Mutational analysis of a minibinder against a GIY-YIG domain-containing protein

The binder covered a surface of a GIY-YIG domain-containing protein from Alphaproteobacteria formed by the N-terminal loop, a strand and the neighbouring helices. The binder had 91 residues and met this surface with its second and third helices and an acidic tail. All structures were computed, and every gain, loss or absence of change is likewise an estimate rather than a measurement.

Target: MRILFAQMYNLSEHEIKLVRGVVGIYFIFLATPGITYPFASSRLIYIGMSGSNQNSIAMRLRGHLTGQSGNLGVMNYANTHNLKFTYYSADVLRSYGPENIYDMERFFLSNFLSHHGSYPICNGQGGREIADVSNGISAEVDWDFFS

Starting binder: PSIVLKLLKKLIKALKDADPSDAPFFRTLLDIVHHGFMQEVEEKAENGDEDKEEDKKEIKEFFKKQELFDKLMLKLLEKDDDFFDDEAEDN

In silico complex, binder last:
């Protein structure tokens, strides 16, 4: 089964409202140009998660824009580049298996690492490392959406 | 015509009468419809059943309807000035 992306929105106060109350995984990327990762280029700079509708995808994205998230890399890119986002709601992600949202976040990060040779540039910078995982998810991710 | 495109049209129609508190529900339904459409497109390409002219027209129409959906959603949410914290309390 393939995980495809097609929805693309500006990372802005206006369009963030579209994911109000949504729980799931979100992907922040550059409009242009791509980042040269060790194995392949990608516009993707950050993979994040919301596990609660009290701290929804919209809330987390807004925190990235305002700097309240503490992710300086995303904030610096937001101030110097046009950023976009896409997402997968938890309800859609459940169709790929009985895994919880934390396993899906780990899956996307591990899968990106495998295909690009590095985590997204704004993930895991000097912080907690994601354990080497081979979780039970066998989906193919269309990372070319971000190239 | 795609069943998924028909579902999107029905969803747009229902959105016009929606309450702002239903916004996350409508977003989830759109995401399911969107996922189904993309899987349908991928299956056609893999099976060699692709008709590039027809597929281009259908894809163009789907994204046009999705843009309309997003426009209506943003207009619905503008009537409710609470950004998110207060709405998250509503369950």
């Amino acid at each position: 089964m393939r995980i495809l992306f097609a929805q693309m929105y500006n990372l802005s106060e206006h369009e963030i409202k579209l994911v109000r109350g949504v729980v799931g995984i979100y992907f922040i990327f550059l409009a242009t140009p791509g980042i040269t990762y060790p194995f392949a280029s990608s516009r993707l700079i950050y993979i994040g998660m919301s596990g609660s509708n009290q701290n929804s995808i919209a809330m987390r994205l807004r925190g990235h824009l305002t700097g309240q998230s503490g992710n300086l890399g995303v904030m610096n890119y937001a101030n110097t580049h046009n950023l976009k986002f896409t997402y997968y709601s938890a309800d859609v992600l459940r169709s790929y298996g009985p895994e919880n949202i934390y396993d899906m976040e780990r899956f996307f990060l591990s899968n990106f690492l495998s295909h690009h040779g590095s985590y997204p540039i704004c993930n895991g910078q000097g912080g907690r490392e994601i354990a080497d995982v081979s979780n039970g998810i066998s989906a193919e991710v269309d990372w070319d959406f971000f190239s | 015509p795609s069943i998924v495109l028909k579902l999107l049209k029905k969803l747009i129609k229902a959105l016009k009468d929606a309450d702002p508190s239903d916004a996350p529900f409508f977003r989830t339904l759109l995401d399911i419809v969107h996922h189904g459409f993309m899987q349908e497109v991928e299956e056609k390409a893999e099976n060699g059943d692709e008709d590039k002219e027809e597929d281009k027209k259908e894809i163009k129409e789907f994204f046009k309807k999705q843009e309309l959906f997003d426009k209506l959603m943003l207009k619905l949410l503008e009537k409710d000035d609470d950004f998110f914290d207060d709405e998250a309390e509503d369950n």

Each variant was made from, and compared with, the best design so far, termed the incumbent. Residues belong to the binder unless attributed to the target.

1. In D70S+D80Y+E87W, helix 3 residue D70 had hydrogen-bonded to target Y9 and packed against target Y9 and L18, while both tail residues grazed target R20. These mutations were predicted to disfavor binding. The pose shifted, S70 bonded to the backbone of target M8, and neither aromatic residue found a steady partner. The shift also separated R27 from its hydrogen bond to target Y87 and L74 from target H14 and L18, plausibly explaining the decline.

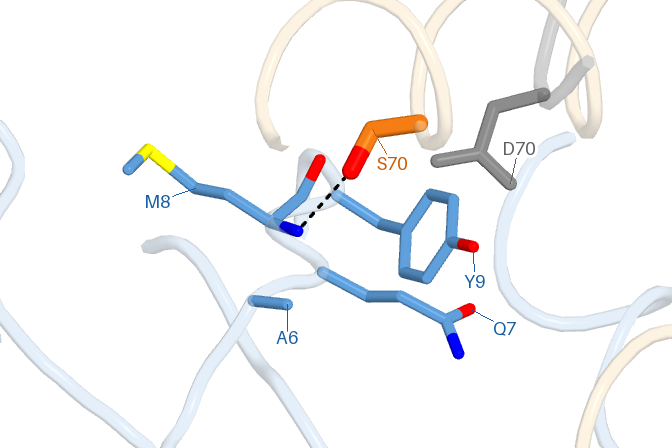
D70S near target A6, Q7, M8 and Y9, with the old binder overlaid on the new pose (old side chain gray, new orange, target residues blue). In every panel, a dashed line is a polar contact in that particular model; a bond that most other predictions lack is treated as absent in the text.

2. L30K+D31G+D82Q altered helix 2, where L30 brushed target Q7 and D31 hydrogen-bonded to target Q7 and Y87, and the tail, where D82 brushed target R20. The substitutions greatly reduced predicted affinity. No reliable binding mode emerged. Glycine removes the carboxylate and tends to destabilize helices, making D31G the likeliest cause.

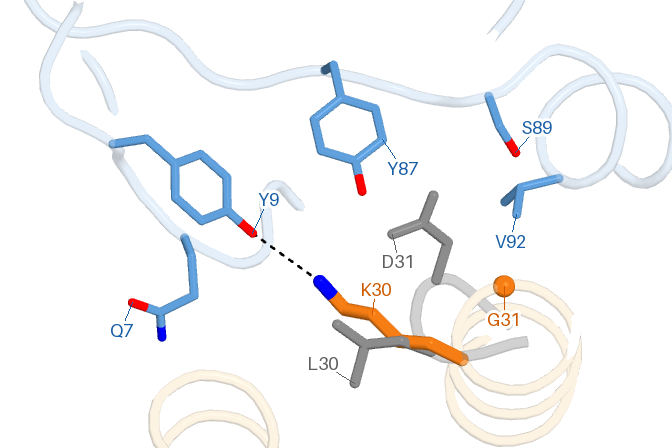
D31G and L30K near target Q7, Y9 and Y87.

3. H35Y+F83I+D85F replaced H35, which rested on target V92 and Y96 from helix 2, F83, whose backbone bonded to target R20, and the unengaged D85. The combination amounted to a predicted downgrade. Y35 kept its predecessor's contacts, but the backbone bond disappeared and F84 left target I16 and A58, suggesting a loosened tail.

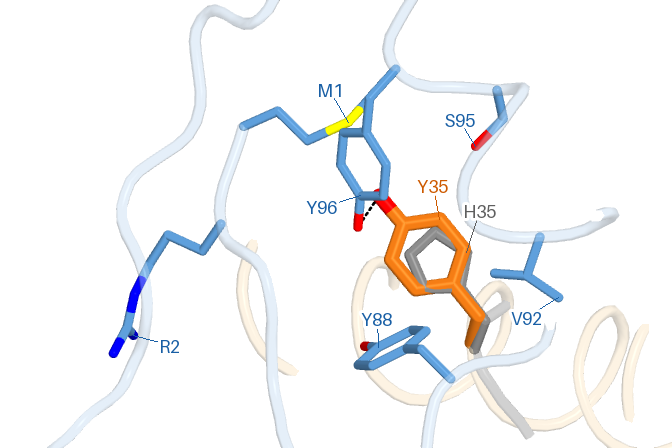
H35Y near target V92, S95 and Y96.

4. F63L+L77Q changed helix 3, where F63 packed against target A6 and L77 against target K17 and R20. The pair was predicted to disfavor binding. Q77 hydrogen-bonded to target R20 and the backbone of target K17, but L63 lost steady contact and M73 left target L18. The new polar bonds apparently did not repay the lost packing.

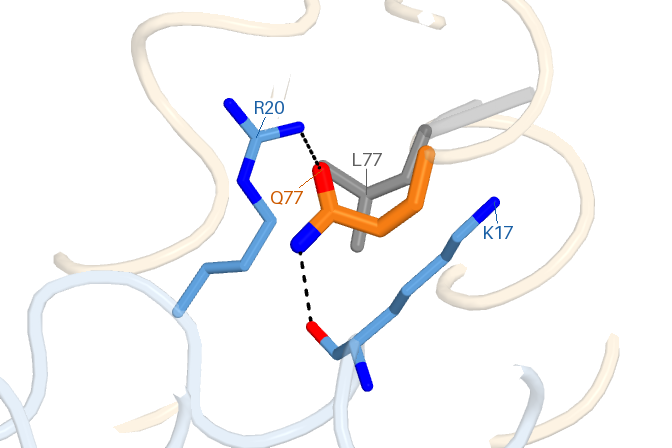
L77Q beside target K17 and R20.

5. D31N+E46K replaced the aspartate bonded to target Q7 and Y87, together with a helix 2 glutamate lacking steady contact. The substitutions sharply reduced predicted affinity. The complex could not be placed with confidence. Asparagine is similar in size to aspartate but is a weaker hydrogen-bond acceptor, so the carboxylate may matter, although the charge reversal at position 46 could have contributed.

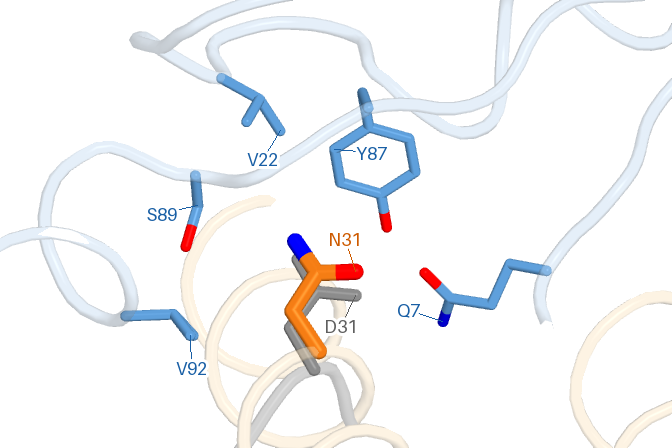
D31N near target Q7, Y87 and S89, with the variant overlaid on the earlier pose.

6. In E42D+M73S+D86N, E42 of helix 2 had formed a salt bridge with target R2, M73 had packed against target L18, and D86 had no steady partner. This proved a predicted upgrade and became the incumbent. D42 kept the bridge and added packing on target L4, while S73 only grazed target L18 and N86 stayed free. The shorter acid may have fitted more closely, though its contribution was not isolated.

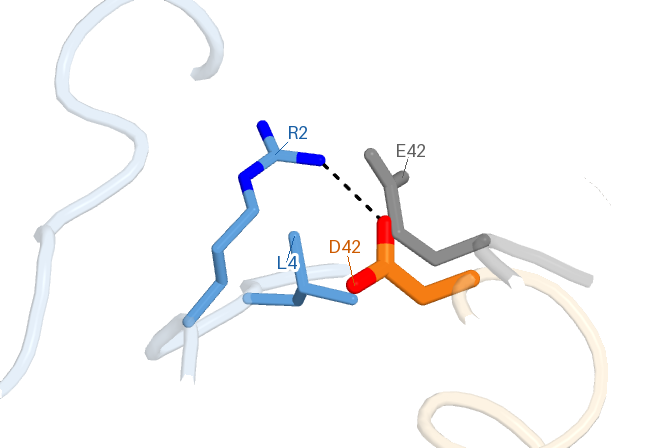
E42D beside target R2 and L4.

7. H34Q+E78D changed H34, which lay against target A6 and Q7 from helix 2, and E78, an unengaged helix 3 residue. The mutations were predicted to favor binding, and both were carried into the new incumbent. Q34 retained the packing and hydrogen-bonded to target Q7, while D78 gained a hydrogen bond to target H14 and a salt bridge with target K17. Either addition could explain the gain, since both paired polar groups with complementary partners.

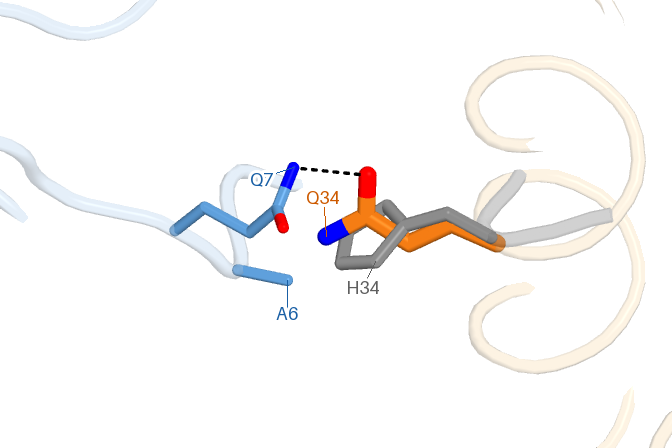
H34Q beside target A6 and Q7.

8. Q39V+F63L replaced a helix 2 glutamine bonded to the backbone of target R2 and the phenylalanine on target A6. The substitutions lowered predicted affinity. V39 merely brushed target L4, and L63 target Q7. Valine has no side-chain hydrogen-bonding group, and leucine probably lacked the ring's reach.

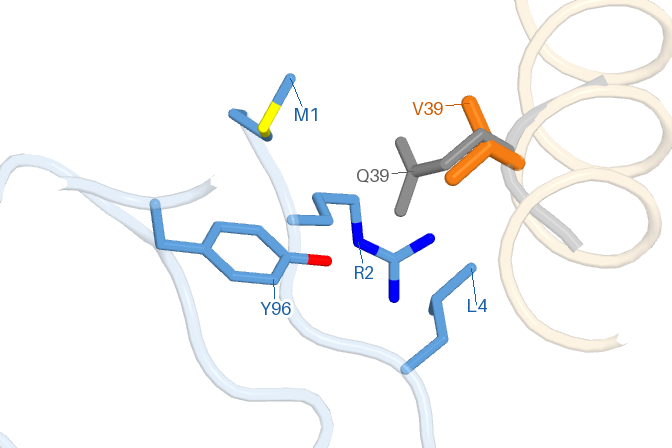
Q39V near target R2, L4 and Y96.

9. K13E+E87M changed a helix 1 residue and a tail residue, neither in steady contact with the target. The edit was essentially neutral for predicted binding, and the incumbent stood. Both replacements remained unengaged, consistent with positions outside the interface.

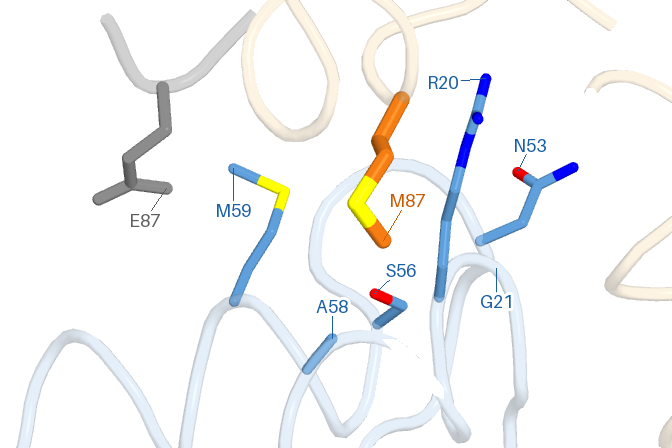
E87M near target R20, S56 and M59, with the old binder overlaid on the new pose.

10. Q34R+D81P replaced the glutamine engaging target A6 and Q7 and a tail aspartate now salt-bridged to target K17. The pair had a neutral predicted influence on binding and was not retained. R34 reproduced the packing and hydrogen bond, whereas P81 lost contact. The tail's bridge therefore seemed dispensable, perhaps because D78 also paired with that lysine.

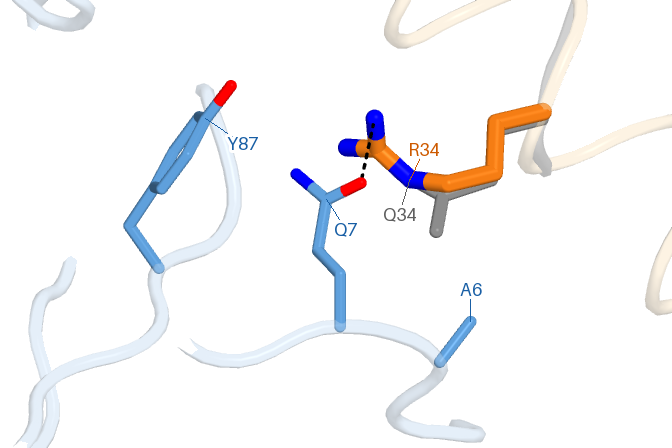
Q34R near target A6, Q7 and Y87.

11. L30F+E87D altered L30, which skimmed target Q7, and the unengaged E87. The substitutions were about neutral for predicted affinity, leaving the incumbent in place. F30 grazed target Y9, D87 formed a salt bridge with target R20, and F63 left target A6. The changes may have offset one another, or each mattered little.

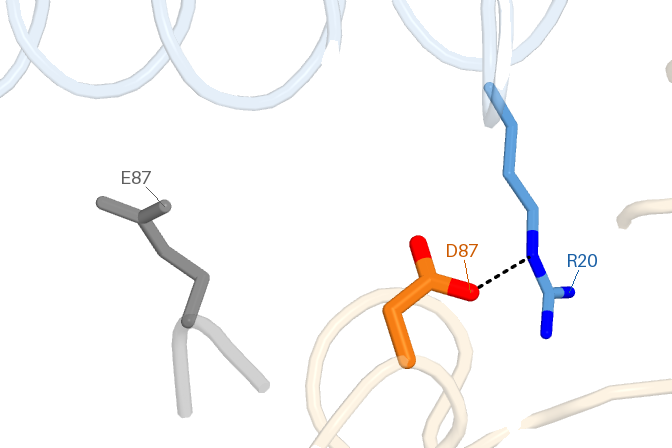
E87D beside target R20, with the old binder overlaid on the new pose.

12. In R27K+F84Y+E87D, neither tail residue had a steady contact in the incumbent. R27 of helix 2, however, hydrogen-bonded to target Y9, Y87 and the backbone of L18, and packed against target L18, V22 and Y87. The result was a predicted downgrade. K27 kept only the bond to target Y9 and packing on target Y87. Y84 grazed target R20 and R62, and D87 reached target S56 and M59. Lysine preserved the charge but probably could not replace the branched donors of the guanidinium group.

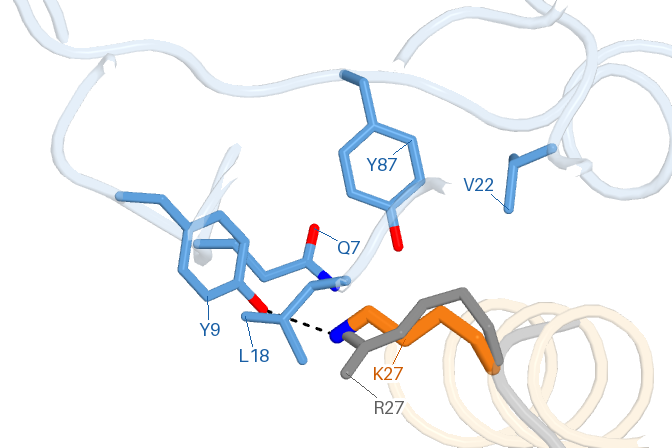
R27K among target Y9, L18, V22 and Y87.

13. I32F+Q34R+K75A changed I32, which brushed target V92 from helix 2, Q34 at target A6 and Q7, and the unengaged K75 of helix 3. The mutations had little predicted influence on binding and were not kept. F32 packed against target D91 and V92, and E87 reached target M59, while R34 kept its packing without the hydrogen bond. The added bulk was evidently accommodated without net benefit.

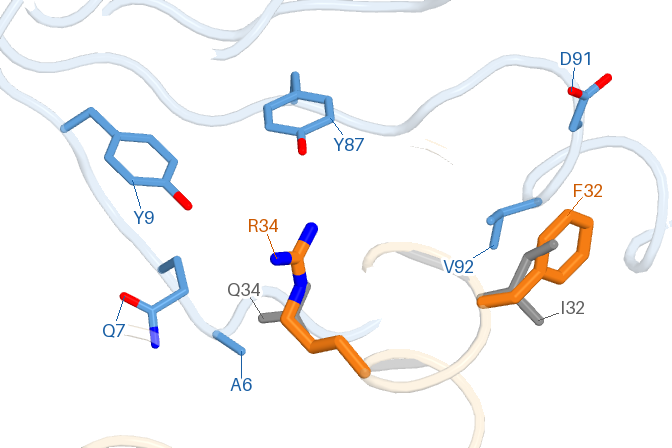
Q34R and I32F near target A6, Q7, D91 and V92.

14. H35Y+F63M+D78N altered the residues contacting, respectively, target V92 and Y96, target A6, and target H14 and K17. The substitutions greatly reduced predicted affinity. Y35 again kept its packing, M63 scarcely reached target A6, and N78 retained only a hydrogen bond to target K17. Neutralizing the acid plausibly contributed, though an unseen cost of tyrosine could not be excluded.

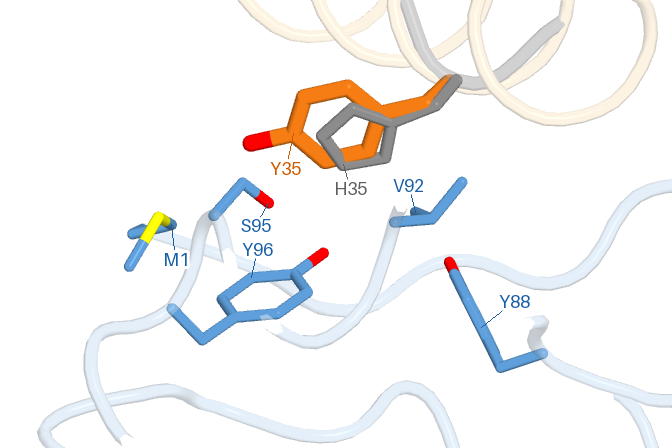
H35Y near target Y88, V92 and Y96.

15. R27Q+H35N+D85E replaced the arginine linking target Y9, L18 and Y87, the histidine on target V92 and Y96, and a free tail aspartate. This was a large predicted downgrade. Neither Q27 nor N35 held a steady contact, D31 lost its bond to target Y87, and E85 only grazed target R20. The smaller amides probably fell short of their partners.

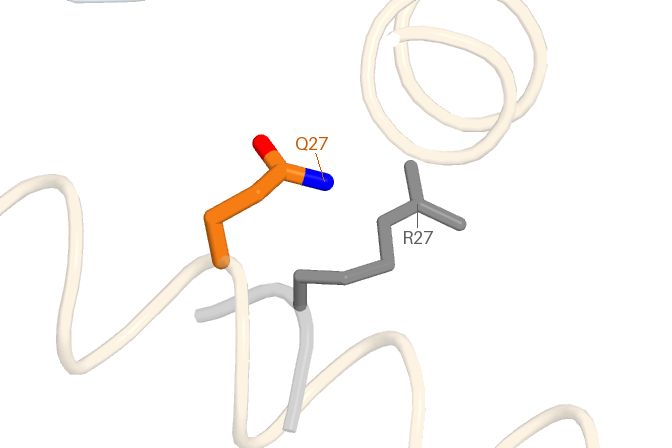
R27Q, with the old binder overlaid on the new pose and no target residue near enough to draw.

16. R27H+Q34V+F63L changed the same arginine and both Q34 and F63, which packed against target A6. The mutations were predicted to disfavor binding strongly. No dependable pose was obtained, so the contacts offered no explanation. Histidine's short reach and the loss of the polar group at position 34 were plausible causes.

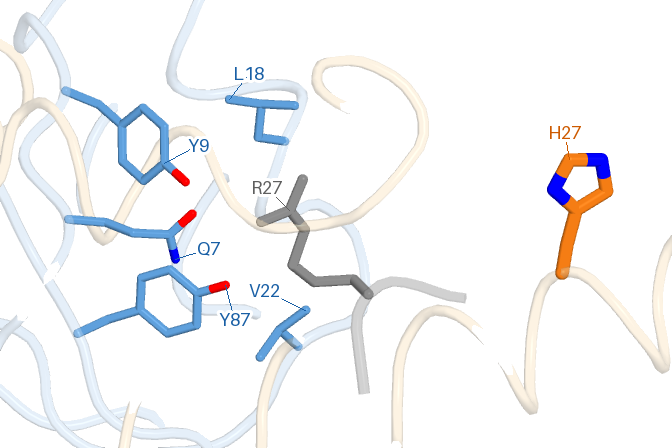
R27H near target Y9, L18 and Y87, with the variant overlaid on the earlier pose.

17. R27P+Q34I again replaced the arginine bonded to target Y9, L18 and Y87 and the glutamine bonded to target Q7. The substitutions markedly reduced predicted affinity. P27 touched target L18 and made a backbone bond to target Y87, while I34 packed only on target A6. D31 switched from target Y87 to S89, H35 bonded to target Y96, and P24 left target G21. These rearrangements apparently could not replace the arginine network, and proline may also have strained the helix.

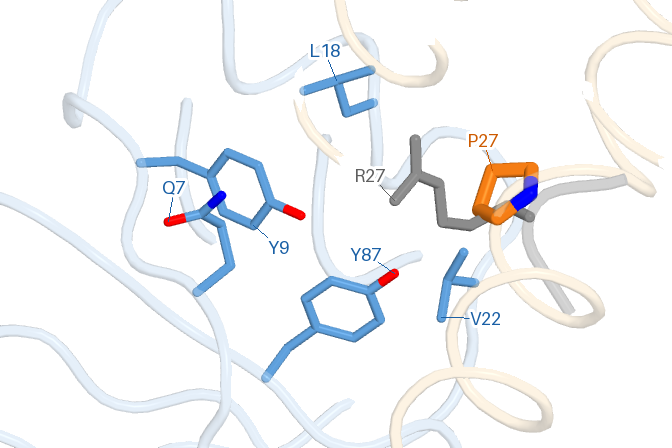
R27P among target Y9, L18, V22 and Y87.

18. In D31M+Q39Y+D81Y, the original residues had engaged target Y87, the backbone of target R2, and target K17, respectively. The combination was a predicted downgrade. M31 packed along target Y87, Y88, S89 and V92, Y39 kept the backbone bond and added target L4 and Y96, and Y81 was unengaged. T28 and H35 gained hydrogen bonds, but those from positions 27 and 31 to target Y87 were lost. Broader packing seemed a poor substitute for this polar arrangement.

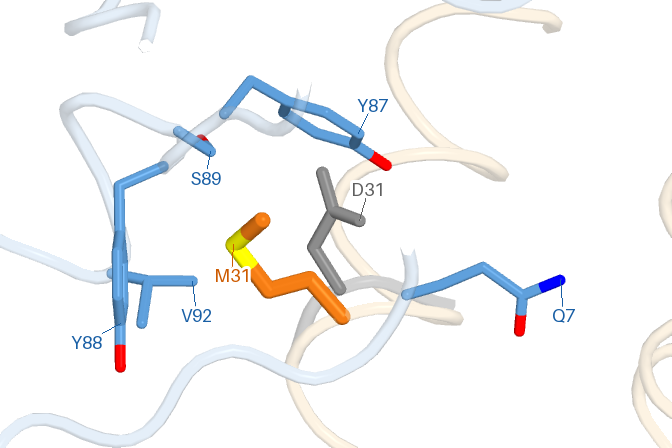
D31M beside target Y87, Y88, S89 and V92.

The best design overall was variant 7, carrying H34Q+E42D+M73S+E78D+D86N. Its predicted binding was far better than that of the starting design, and its interface was modelled with confidence.

Final binder: PSIVLKLLKKLIKALKDADPSDAPFFRTLLDIVQHGFMQEVDEKAENGDEDKEEDKKEIKEFFKKQELFDKLSLKLLDKDDDFFDNEAEDN

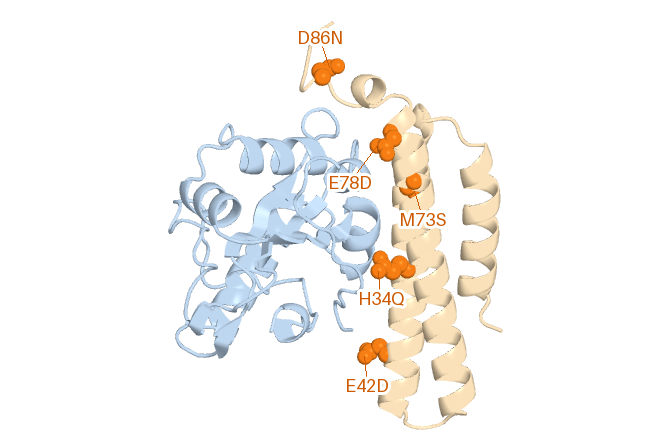
The final complex, with the target pale blue, the binder pale orange and side chains that differ from the start as orange spheres.

The predictions favored, above all, arginine at position 27 and aspartate at 31, addressing target Y9, L18 and Y87. Every variant replacing either fared worse, although each carried other mutations. Around this centre, they favored short acids at 42 and 78, facing target R2 and K17, glutamine or arginine at 34 beside target Q7, and retention of H35, Q39 and D70. Hydrophobic packing came from M38 and F63 near target A6, and from L74 and L77 along the target helix bearing K17 and L18. Variants with leucine or methionine at 63 declined, although that contact itself was once lost without penalty. Tail contacts appeared less valuable. The changes to avoid were shortening the arginine, neutralizing the interface acids on the helices, and trading the hydrogen bonds to target Y87 for hydrophobic bulk.